# Design review: a nanobody against a cyanobacterial pre-peptidase C-terminal domain-containing protein

Target sequence: MTRMMLPLRALGVMGAIATLAGSACFSSAALAQTPILEREGSLRSLQGEHVYNGTAGQRVAISLTSTEFDGALTLLSPNGTELATNEDYARSQNPTIIITLPSTGAYKILARSSYGQAGSYTVNVRPATAYDEAYARGVNLVQSGNFLGAIDAFREATQADPNQPVAYLDMADALYTEATRLRPEEARNIVANYNRAADLYAQQGNTEMAQMLREQASYLEQSAAGGL

Starting nanobody: EVQLVESGGGVVQPGGSLRLSCAASGFSLRYLSMYWYRQAAGIERELIASILPGGTTNYVDSVKGRFTISRDNSENTMYLQMNSLRAEDTGLYYCAARFGFRSNPRPEEDFLYWGQGTLVTVSS

This is the structural model for those sequences.
């Protein structure tokens, strides 16, 4: 399996981590929320199960991280109903569920390997940020075919956190998909967002994504200019 | 460098089955939209199936129910299972990839990474 650079784990800290004093390598995600829950596990069977006691109306981000396998998450309500499942989030192998909890009670977080691989993992629950909610809304709108709404949601995500490359990428994709006929102004907007995403990916050390996005942007720019 | 390599083409009788593979190197397929195109002699390349990063698939009417597109991200490989093959399925089959959510990209307008093609011959 080819691995993309994994997103930095959200460091759920109480504002006392010494890394704030000495590191130039912070990401916005690394300075995010203190986790509500963090559990380590090891998959030797089909899935790991973790209980999270949640409150109705709570807005949470639930994530699974592993360097050893491609993960999948399922969230079950207190009555056993499947509320959400995710295998890929933000163009990464670390699944994430962003959700407002519908009820108070004991939720089950099921950690799975997408392809039956074994390995260690961490499950994290943290408060959802404004970025998380906007980005997840954009993703859901794309899935339902509402690209105009998705563009607005991804724009909101870039305003909430301008350092997240995937929001610019997904906004550019939604803009491109919505355009039935590509006018030069639309092409320039799409190209700008692809290149912004590429710049951010390069800054994060993901040179593969950066190069691919620049190639796609350059092709589009040339196409829209009529082959200058 | 991003490369796509198809395999699995061959000669098969009508009603038979083949499974095509598209192995990628230089990038991860899990983050891309992937496509199968076919080109019969003297005809423009036509899209036959697509799979988006979230797993949504699309098929043209002529292959629905007979062909299944799939992806194994752990092997960085896309597949096309072709069943109930017909003479009109004969052609050169290309895999392609891009960023974006388009289920039906146009090669003249959309950037695509292309494989070299694999030949499928359905002969009576």
């Amino acid at each position: 399996m080819t691995r993309m650079m994994l997103p930095l784990r959200a460091l759920g800290v109480m504002g006392a981590i010494a890394t704030l004093a000495g590191s130039a390598c912070f990401s916005s995600a690394a300075l995010a929320q203190t986790p509500i829950l963090e559990r380590e596990g090891s998959l030797r069977s089909l899935q790991g199960e973790h209980v999270y006691n949640g409150t109705a109306g709570q807005r949470v981000a639930i994530s699974l991280t592993s360097t050893e396998f491609d993960g999948a998450l399922t969230l079950l309500s207190p009555n056993g109903t499947e509320l959400a499942t995710n295998e890929d989030y933000a163009r990464s192998q670390n699944p994430t569920i962003i959700i407002t909890l519908p009820s108070t009670g004991a939720y089950k977080i099921l950690a799975r390997s997408s392809y039956g691989q074994a390995g260690s993992y961490t499950v994290n629950v943290r408060p959802a940020t404004a970025y998380d909610e906007a980005y997840a809304r954009g993703v859901n709108l794309v899935q339902s075919g509402n690209f105009l709404g998705a563009i607005d949601a991804f724009r909101e995500a870039t305003q909430a956190d301008p350092n997240q490359p995937v929001a610019y990428l997904d906004m550019a994709d939604a803009l491109y998909t919505e355009a039935t006929r590509l006018r030069p102004e639309e092409a320039r907007n799409i190209v700008a967002n692809y290149n912004r995403a590429a710049d951010l990916y390069a800054q994060q050390g993901n040179t593969e994504m950066a190069q691919m996005l620049r190639e796609q942007a350059s092709y589009l720019e040339q196409s829209a200019a009529g082959g200058l | 460098e991003v490369q796509l390599v198809e395999s699995g083409g061959g000669v098969v009788q009508p009603g038979g089955s083949l499974r095509l593979s598209c192995a990628a190197s230089g990038f991860s397929l899990r983050y891309l939209s992937m496509y199968w195109y076919r080109q019969a002699a003297g005809i423009e390349r036509e899209l036959i199936a697509s799979i988006l990063p979230g797993g949504t698939t699309n098929y043209v009417d002529s292959v629905k129910g007979r062909f299944t597109i799939s992806r194994d991200n752990s092997e960085n490989t896309m597949y096309l299972q072709m069943n109930s093959l017909r003479a009109e399925d004969t052609g050169l089959y290309y895999c392609a990839a891009r960023f974006g959510f388009r289920s039906n990209p146009r090669p003249e307008e959309d950037f695509l990474y292309w494989g070299q093609g694999t030949l499928v011959t359905v002969s009576s």

The site combined target helices, carrying Asp173, Tyr176 and a hydrophobic patch of Met209, Met212 and Leu213, with a polar region around Asp70, Asp88, Arg91 and Tyr115. The nanobody's CDR3 lay against the helices, CDR1 spanned both regions, and its framework met target Tyr115.

All structures and binding outcomes here were predicted by a model, not measured. Numbering is sequential along each chain and follows no antibody scheme.

## Trial 1: Y31D

With Y31D, predicted binding came out far stronger than for the starting design. In CDR1, Tyr31 had rested against target Arg91 and Ser92 and hydrogen-bonded to the Gln93 backbone. Asp31 kept the backbone hydrogen bond to Arg91 and touched target Met209, while binder Arg30, Asn73 and Phe101 gained contacts. A small acidic residue may have suited the nearby arginine and let the loops settle. This became the running best.

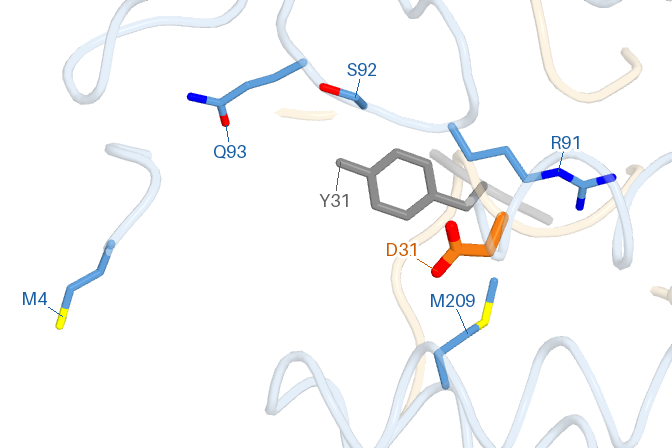
Y31D, with the old side chain gray, the new one orange, and target residues including Arg91, Ser92, Gln93 and Met209 blue. These views use one predicted model apiece and draw its polar contacts as dashes; some don't hold up in repeat predictions, and the text doesn't count them.

## Trial 2: F99M

The modelled grip of the F99M variant neither tightened nor loosened appreciably. In CDR3, Met99 retained the ring's packing against target Met209, Met212 and Leu213, but not Leu169 or Tyr194. Binder Arg98 gained a salt bridge to target Asp173, while some contacts with target Arg91 and Asp88 disappeared. Gains and losses may have cancelled, and the running best stood.

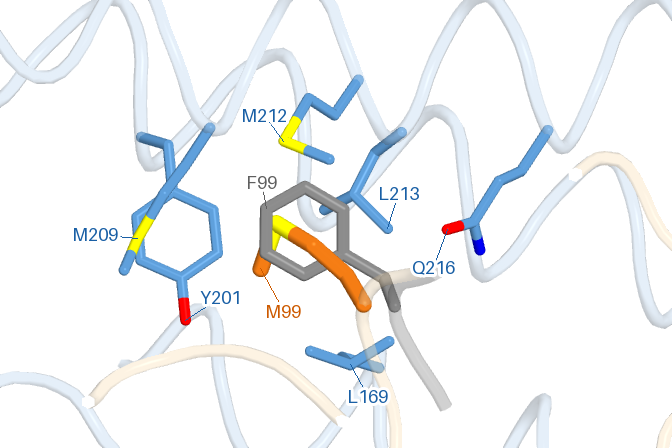
F99M, with the old binder overlaid on the new pose, near target Leu169, Met209, Met212 and Leu213.

## Trial 3: F27L

Under F27L, predicted affinity moved sharply downward. Both side chains at this CDR1 position lay against target Met212, and binder Asp31 even gained packing with target Arg91. The contacts did not explain the loss. Phe27 stayed.

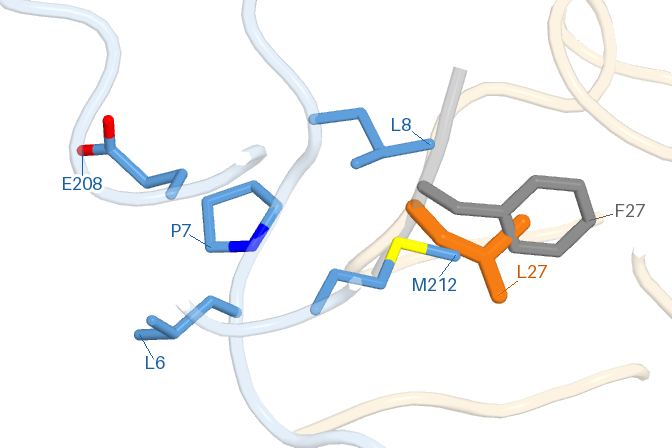
F27L beside target Glu208 and Met212.

## Trial 4: R98G/F99E

With R98G/F99E, the binder was predicted to rank far below the running best. In CDR3, Arg98 had only grazed target Tyr176, whereas Phe99 had sat in the hydrophobic patch. The variant could not be placed reliably and was dropped. Burying a carboxylate there would plausibly be costly, though this trial alone could not separate the mutations.

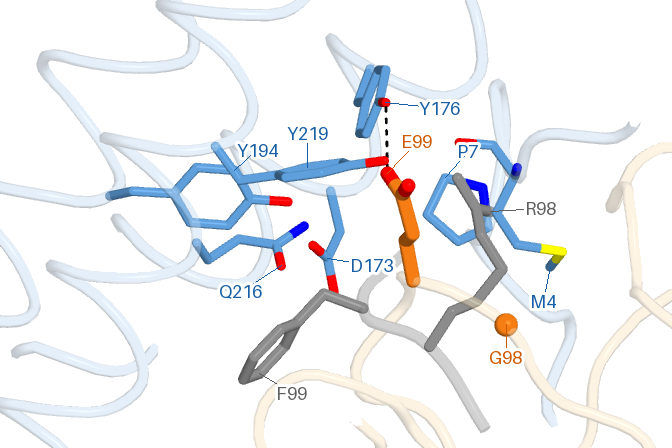
R98G/F99E with target Asp173, Tyr176, Tyr194 and Gln216.

## Trial 5: L32H/F101D

L32H/F101D seemed to hurt predicted binding badly. Leu32 in CDR1 had contacted target Met212, and Phe101 in CDR3 had nestled among target Val142, Phe147, Asp170, Asp173, Ala174 and Thr177. No dependable pose emerged. Aspartate probably sacrificed packing and repelled the target's acidic residues, but histidine may also have contributed. Neither was kept.

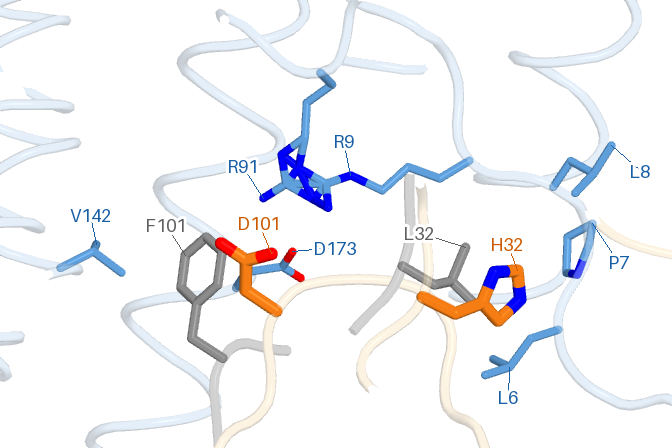
L32H/F101D with target Arg91, Val142 and Asp173.

## Trial 6: G54R

With G54R, computed binding came out weaker than for the running best. Gly54 in CDR2 had just reached target Gln143, and arginine merely brushed target Asp88, Tyr135, Val139 and Gln143. Meanwhile, binder Arg30 lost its salt bridges to target Asp70 and Asp88. The new side chain apparently disturbed these pairings without replacing them, and it was discarded.

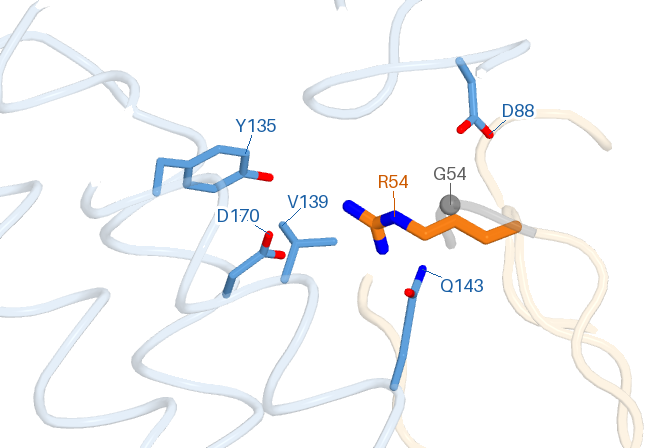
G54R near target Asp88, Tyr135, Val139 and Gln143.

## Trial 7: G100R/F101H

The predicted grip of the G100R/F101H variant loosened greatly. In CDR3, the Gly100 backbone had hydrogen-bonded to target Asp173, beside the well-packed Phe101. The variant's placement was uncertain. Arginine may have crowded the helix, or histidine may have been too polar a substitute for the phenyl ring. The running best was unchanged.

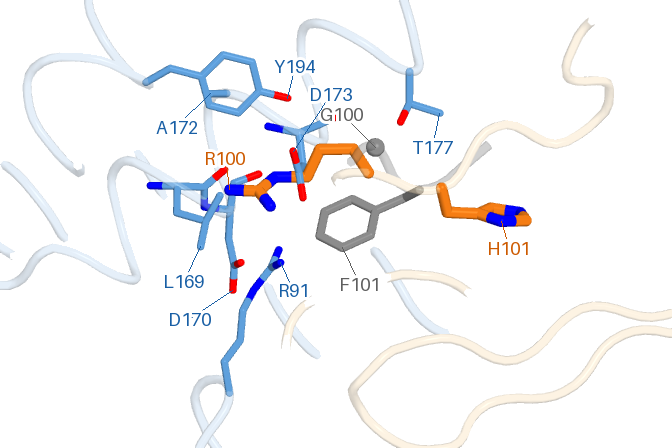
G100R/F101H, overlaid on the earlier design's pose, near target Asp170, Asp173 and Thr177.

## Trial 8: T56R/G100A

Under T56R/G100A, expected affinity fell steeply. Position 56 in CDR2 skimmed target Gln143 with either side chain. Ala100 pressed against target Asp173 and Tyr176 but lacked glycine's backbone hydrogen bond. That loss seemed the likelier cause, although neither mutation was tested alone. Both were dropped.

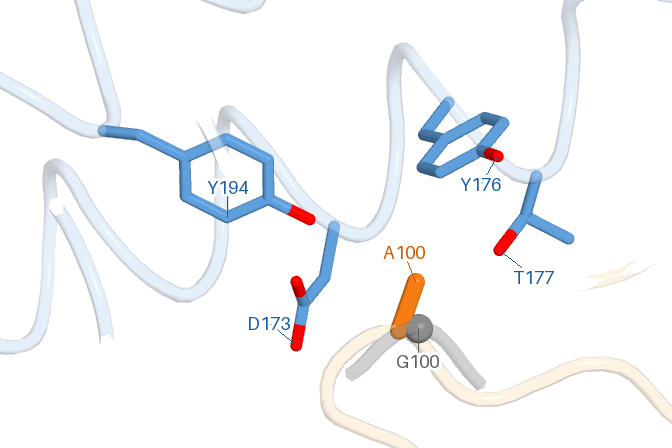
G100A beside target Asp173, Tyr176, Thr177 and Tyr194.

## Trial 9: R98G/F99L

With R98G/F99L, the binder was predicted to rank above the running best, and replaced it. Gly98 made no lasting contact, Leu99 packed against only Tyr194, Leu213 and Gln216 of the target, and binder Phe27 left target Met212. This sparser interface did not account for the gain, though glycine may have relaxed CDR3. The variant differed from trial 4 only at position 99, so leucine was strongly favored over glutamate there.

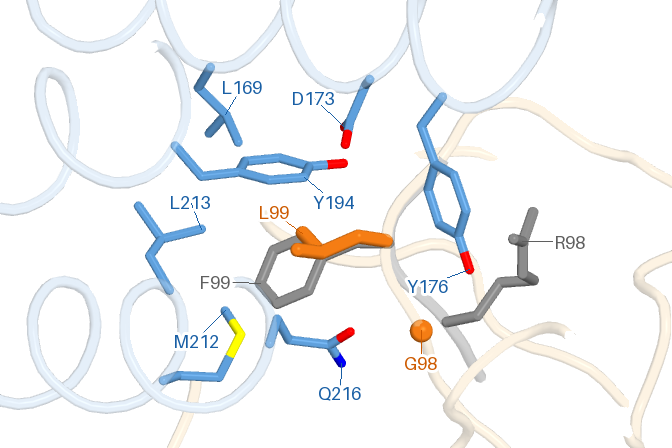
R98G/F99L among target Tyr176, Tyr194, Leu213 and Gln216.

## Trial 10: G54Y/L99F

G54Y/L99F seemed to help predicted binding. Where Gly54 had made no stable contact, Tyr54 lay against target Arg91, Val139, Gln143 and Asp170 and hydrogen-bonded to Tyr135 and Asp170. Its ring and hydroxyl appeared to suit this mixed surface. Restored Phe99 recovered target Leu169, Met209 and Met212, and binder Phe27 returned to Met212, although binder Arg102 and Arg106 lost some bonds to the target backbone. Either mutation could have driven the gain. Both joined Asp31 and Gly98 in the running best.

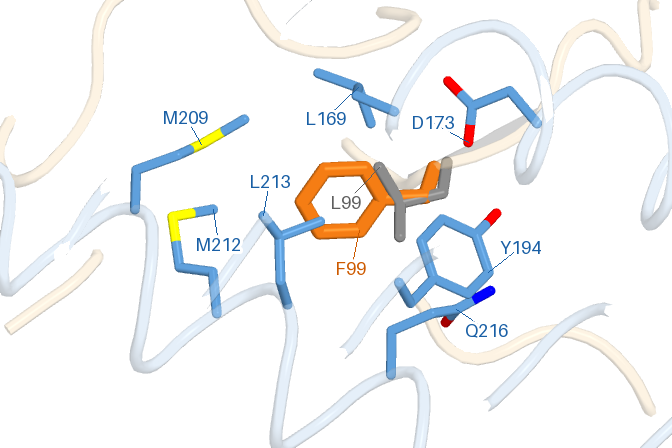
L99F among target Leu169, Tyr194, Met209, Met212 and Leu213.

## Trial 11: F99W/R102E

With F99W/R102E, modelled binding came out about equal to the running best. Trp99 held phenylalanine's contacts except target Tyr194. In CDR3, Arg102 had hydrogen-bonded to the backbone of target Tyr176 and Ala179, while Glu102 scarcely reached Thr177. Either those bonds mattered little or tryptophan compensated. The pair was not adopted.

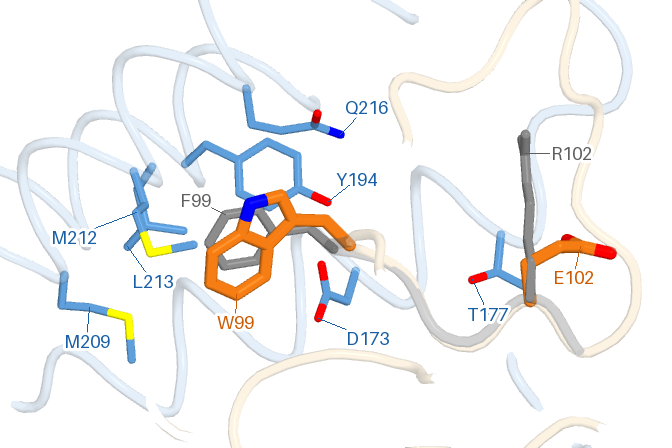
F99W/R102E with target Thr177, Tyr194, Met209 and Met212.

## Trial 12: L32E/F99I

The computed grip of the L32E/F99I variant loosened. Glu32 hardly touched target Met212, and Ile99 left the methionines to lie against target Tyr176, Gln216 and Leu220. The pose shifted, and binder Val2 and Phe27 also lost Met212. Poorer coverage of the hydrophobic patch, from either mutation, was the probable cost. The running best stood.

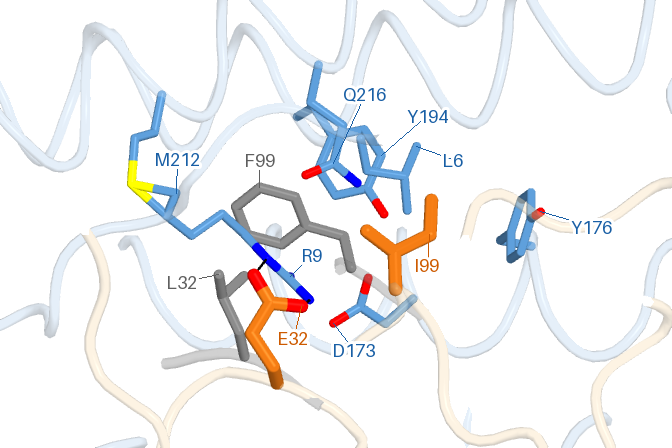
L32E/F99I with target Tyr176, Tyr194, Met212 and Gln216.

## Trial 13: T56S

Under T56S, predicted affinity essentially did not move. Serine, like threonine, made only glancing contact with target Gln143, suggesting that the methyl group added little at this edge of the interface. Thr56 stayed.

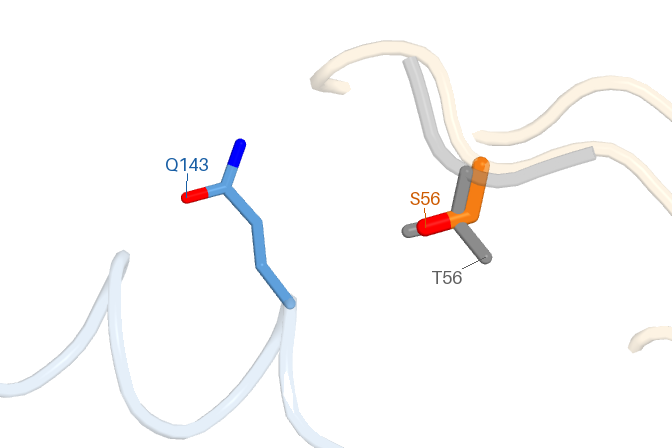
T56S beside target Gln143.

## Trial 14: L32E/R102Y

With L32E/R102Y, the binder was predicted to rank below the running best. The pose shifted, though Glu32 still met target Met212. Tyr102 preserved arginine's contacts with target Tyr176 and Thr177 but lost the bond to Ala179. Both L32E variants shifted and fared worse, which suggested, without proving, that a charge beside Met212 was unfavorable. Neither mutation was kept.

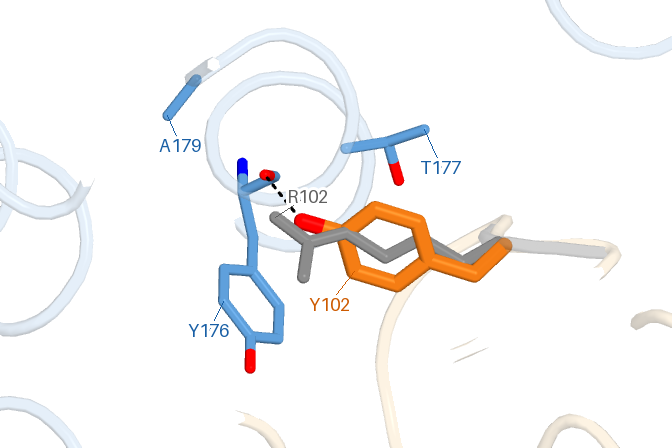
R102Y beside target Tyr176, Thr177 and Ala179.

## The best design and what the target favors

The best design was Y31D/G54Y/R98G, from trial 10. It was predicted to bind far better than the start, with a confidently modelled interface.

Final sequence: EVQLVESGGGVVQPGGSLRLSCAASGFSLRDLSMYWYRQAAGIERELIASILPYGTTNYVDSVKGRFTISRDNSENTMYLQMNSLRAEDTGLYYCAAGFGFRSNPRPEEDFLYWGQGTLVTVSS

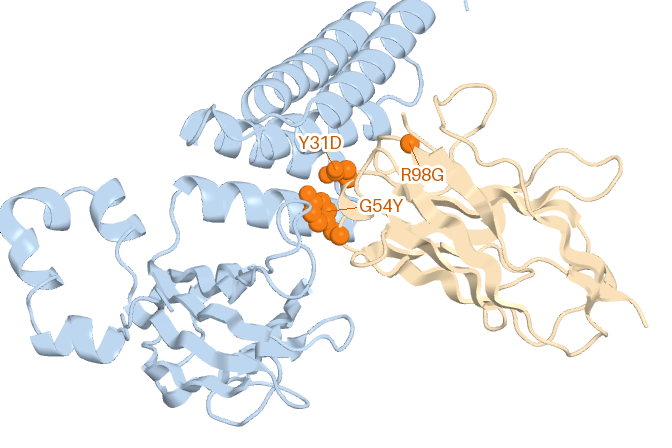
The final complex, with the target pale blue, the binder pale orange and the side chains changed by Y31D/G54Y/R98G as orange spheres.

The predictions favored hydrophobic cover around target Met212, supplied by binder Phe27, Leu32 and Phe99. Position 99 also tolerated methionine and, alongside other mutations, leucine or tryptophan. Near target Asp173, they favored keeping binder Gly100 for its backbone bond and Phe101 for aromatic packing, though both were changed only in paired mutations. In the polar region, they favored a small acidic Asp31, with binder Arg30 salt-bridged to target Asp70 and Asp88. Tyr54 and Gly98 belonged to improved binders but were never isolated, and the framework contacts with target Tyr115 went untested.

On the same evidence, a binder should avoid leucine at 27, arginine at 54 and glutamate at 99, and probably also polar residues at 32 or 101 and anything larger than glycine at 100.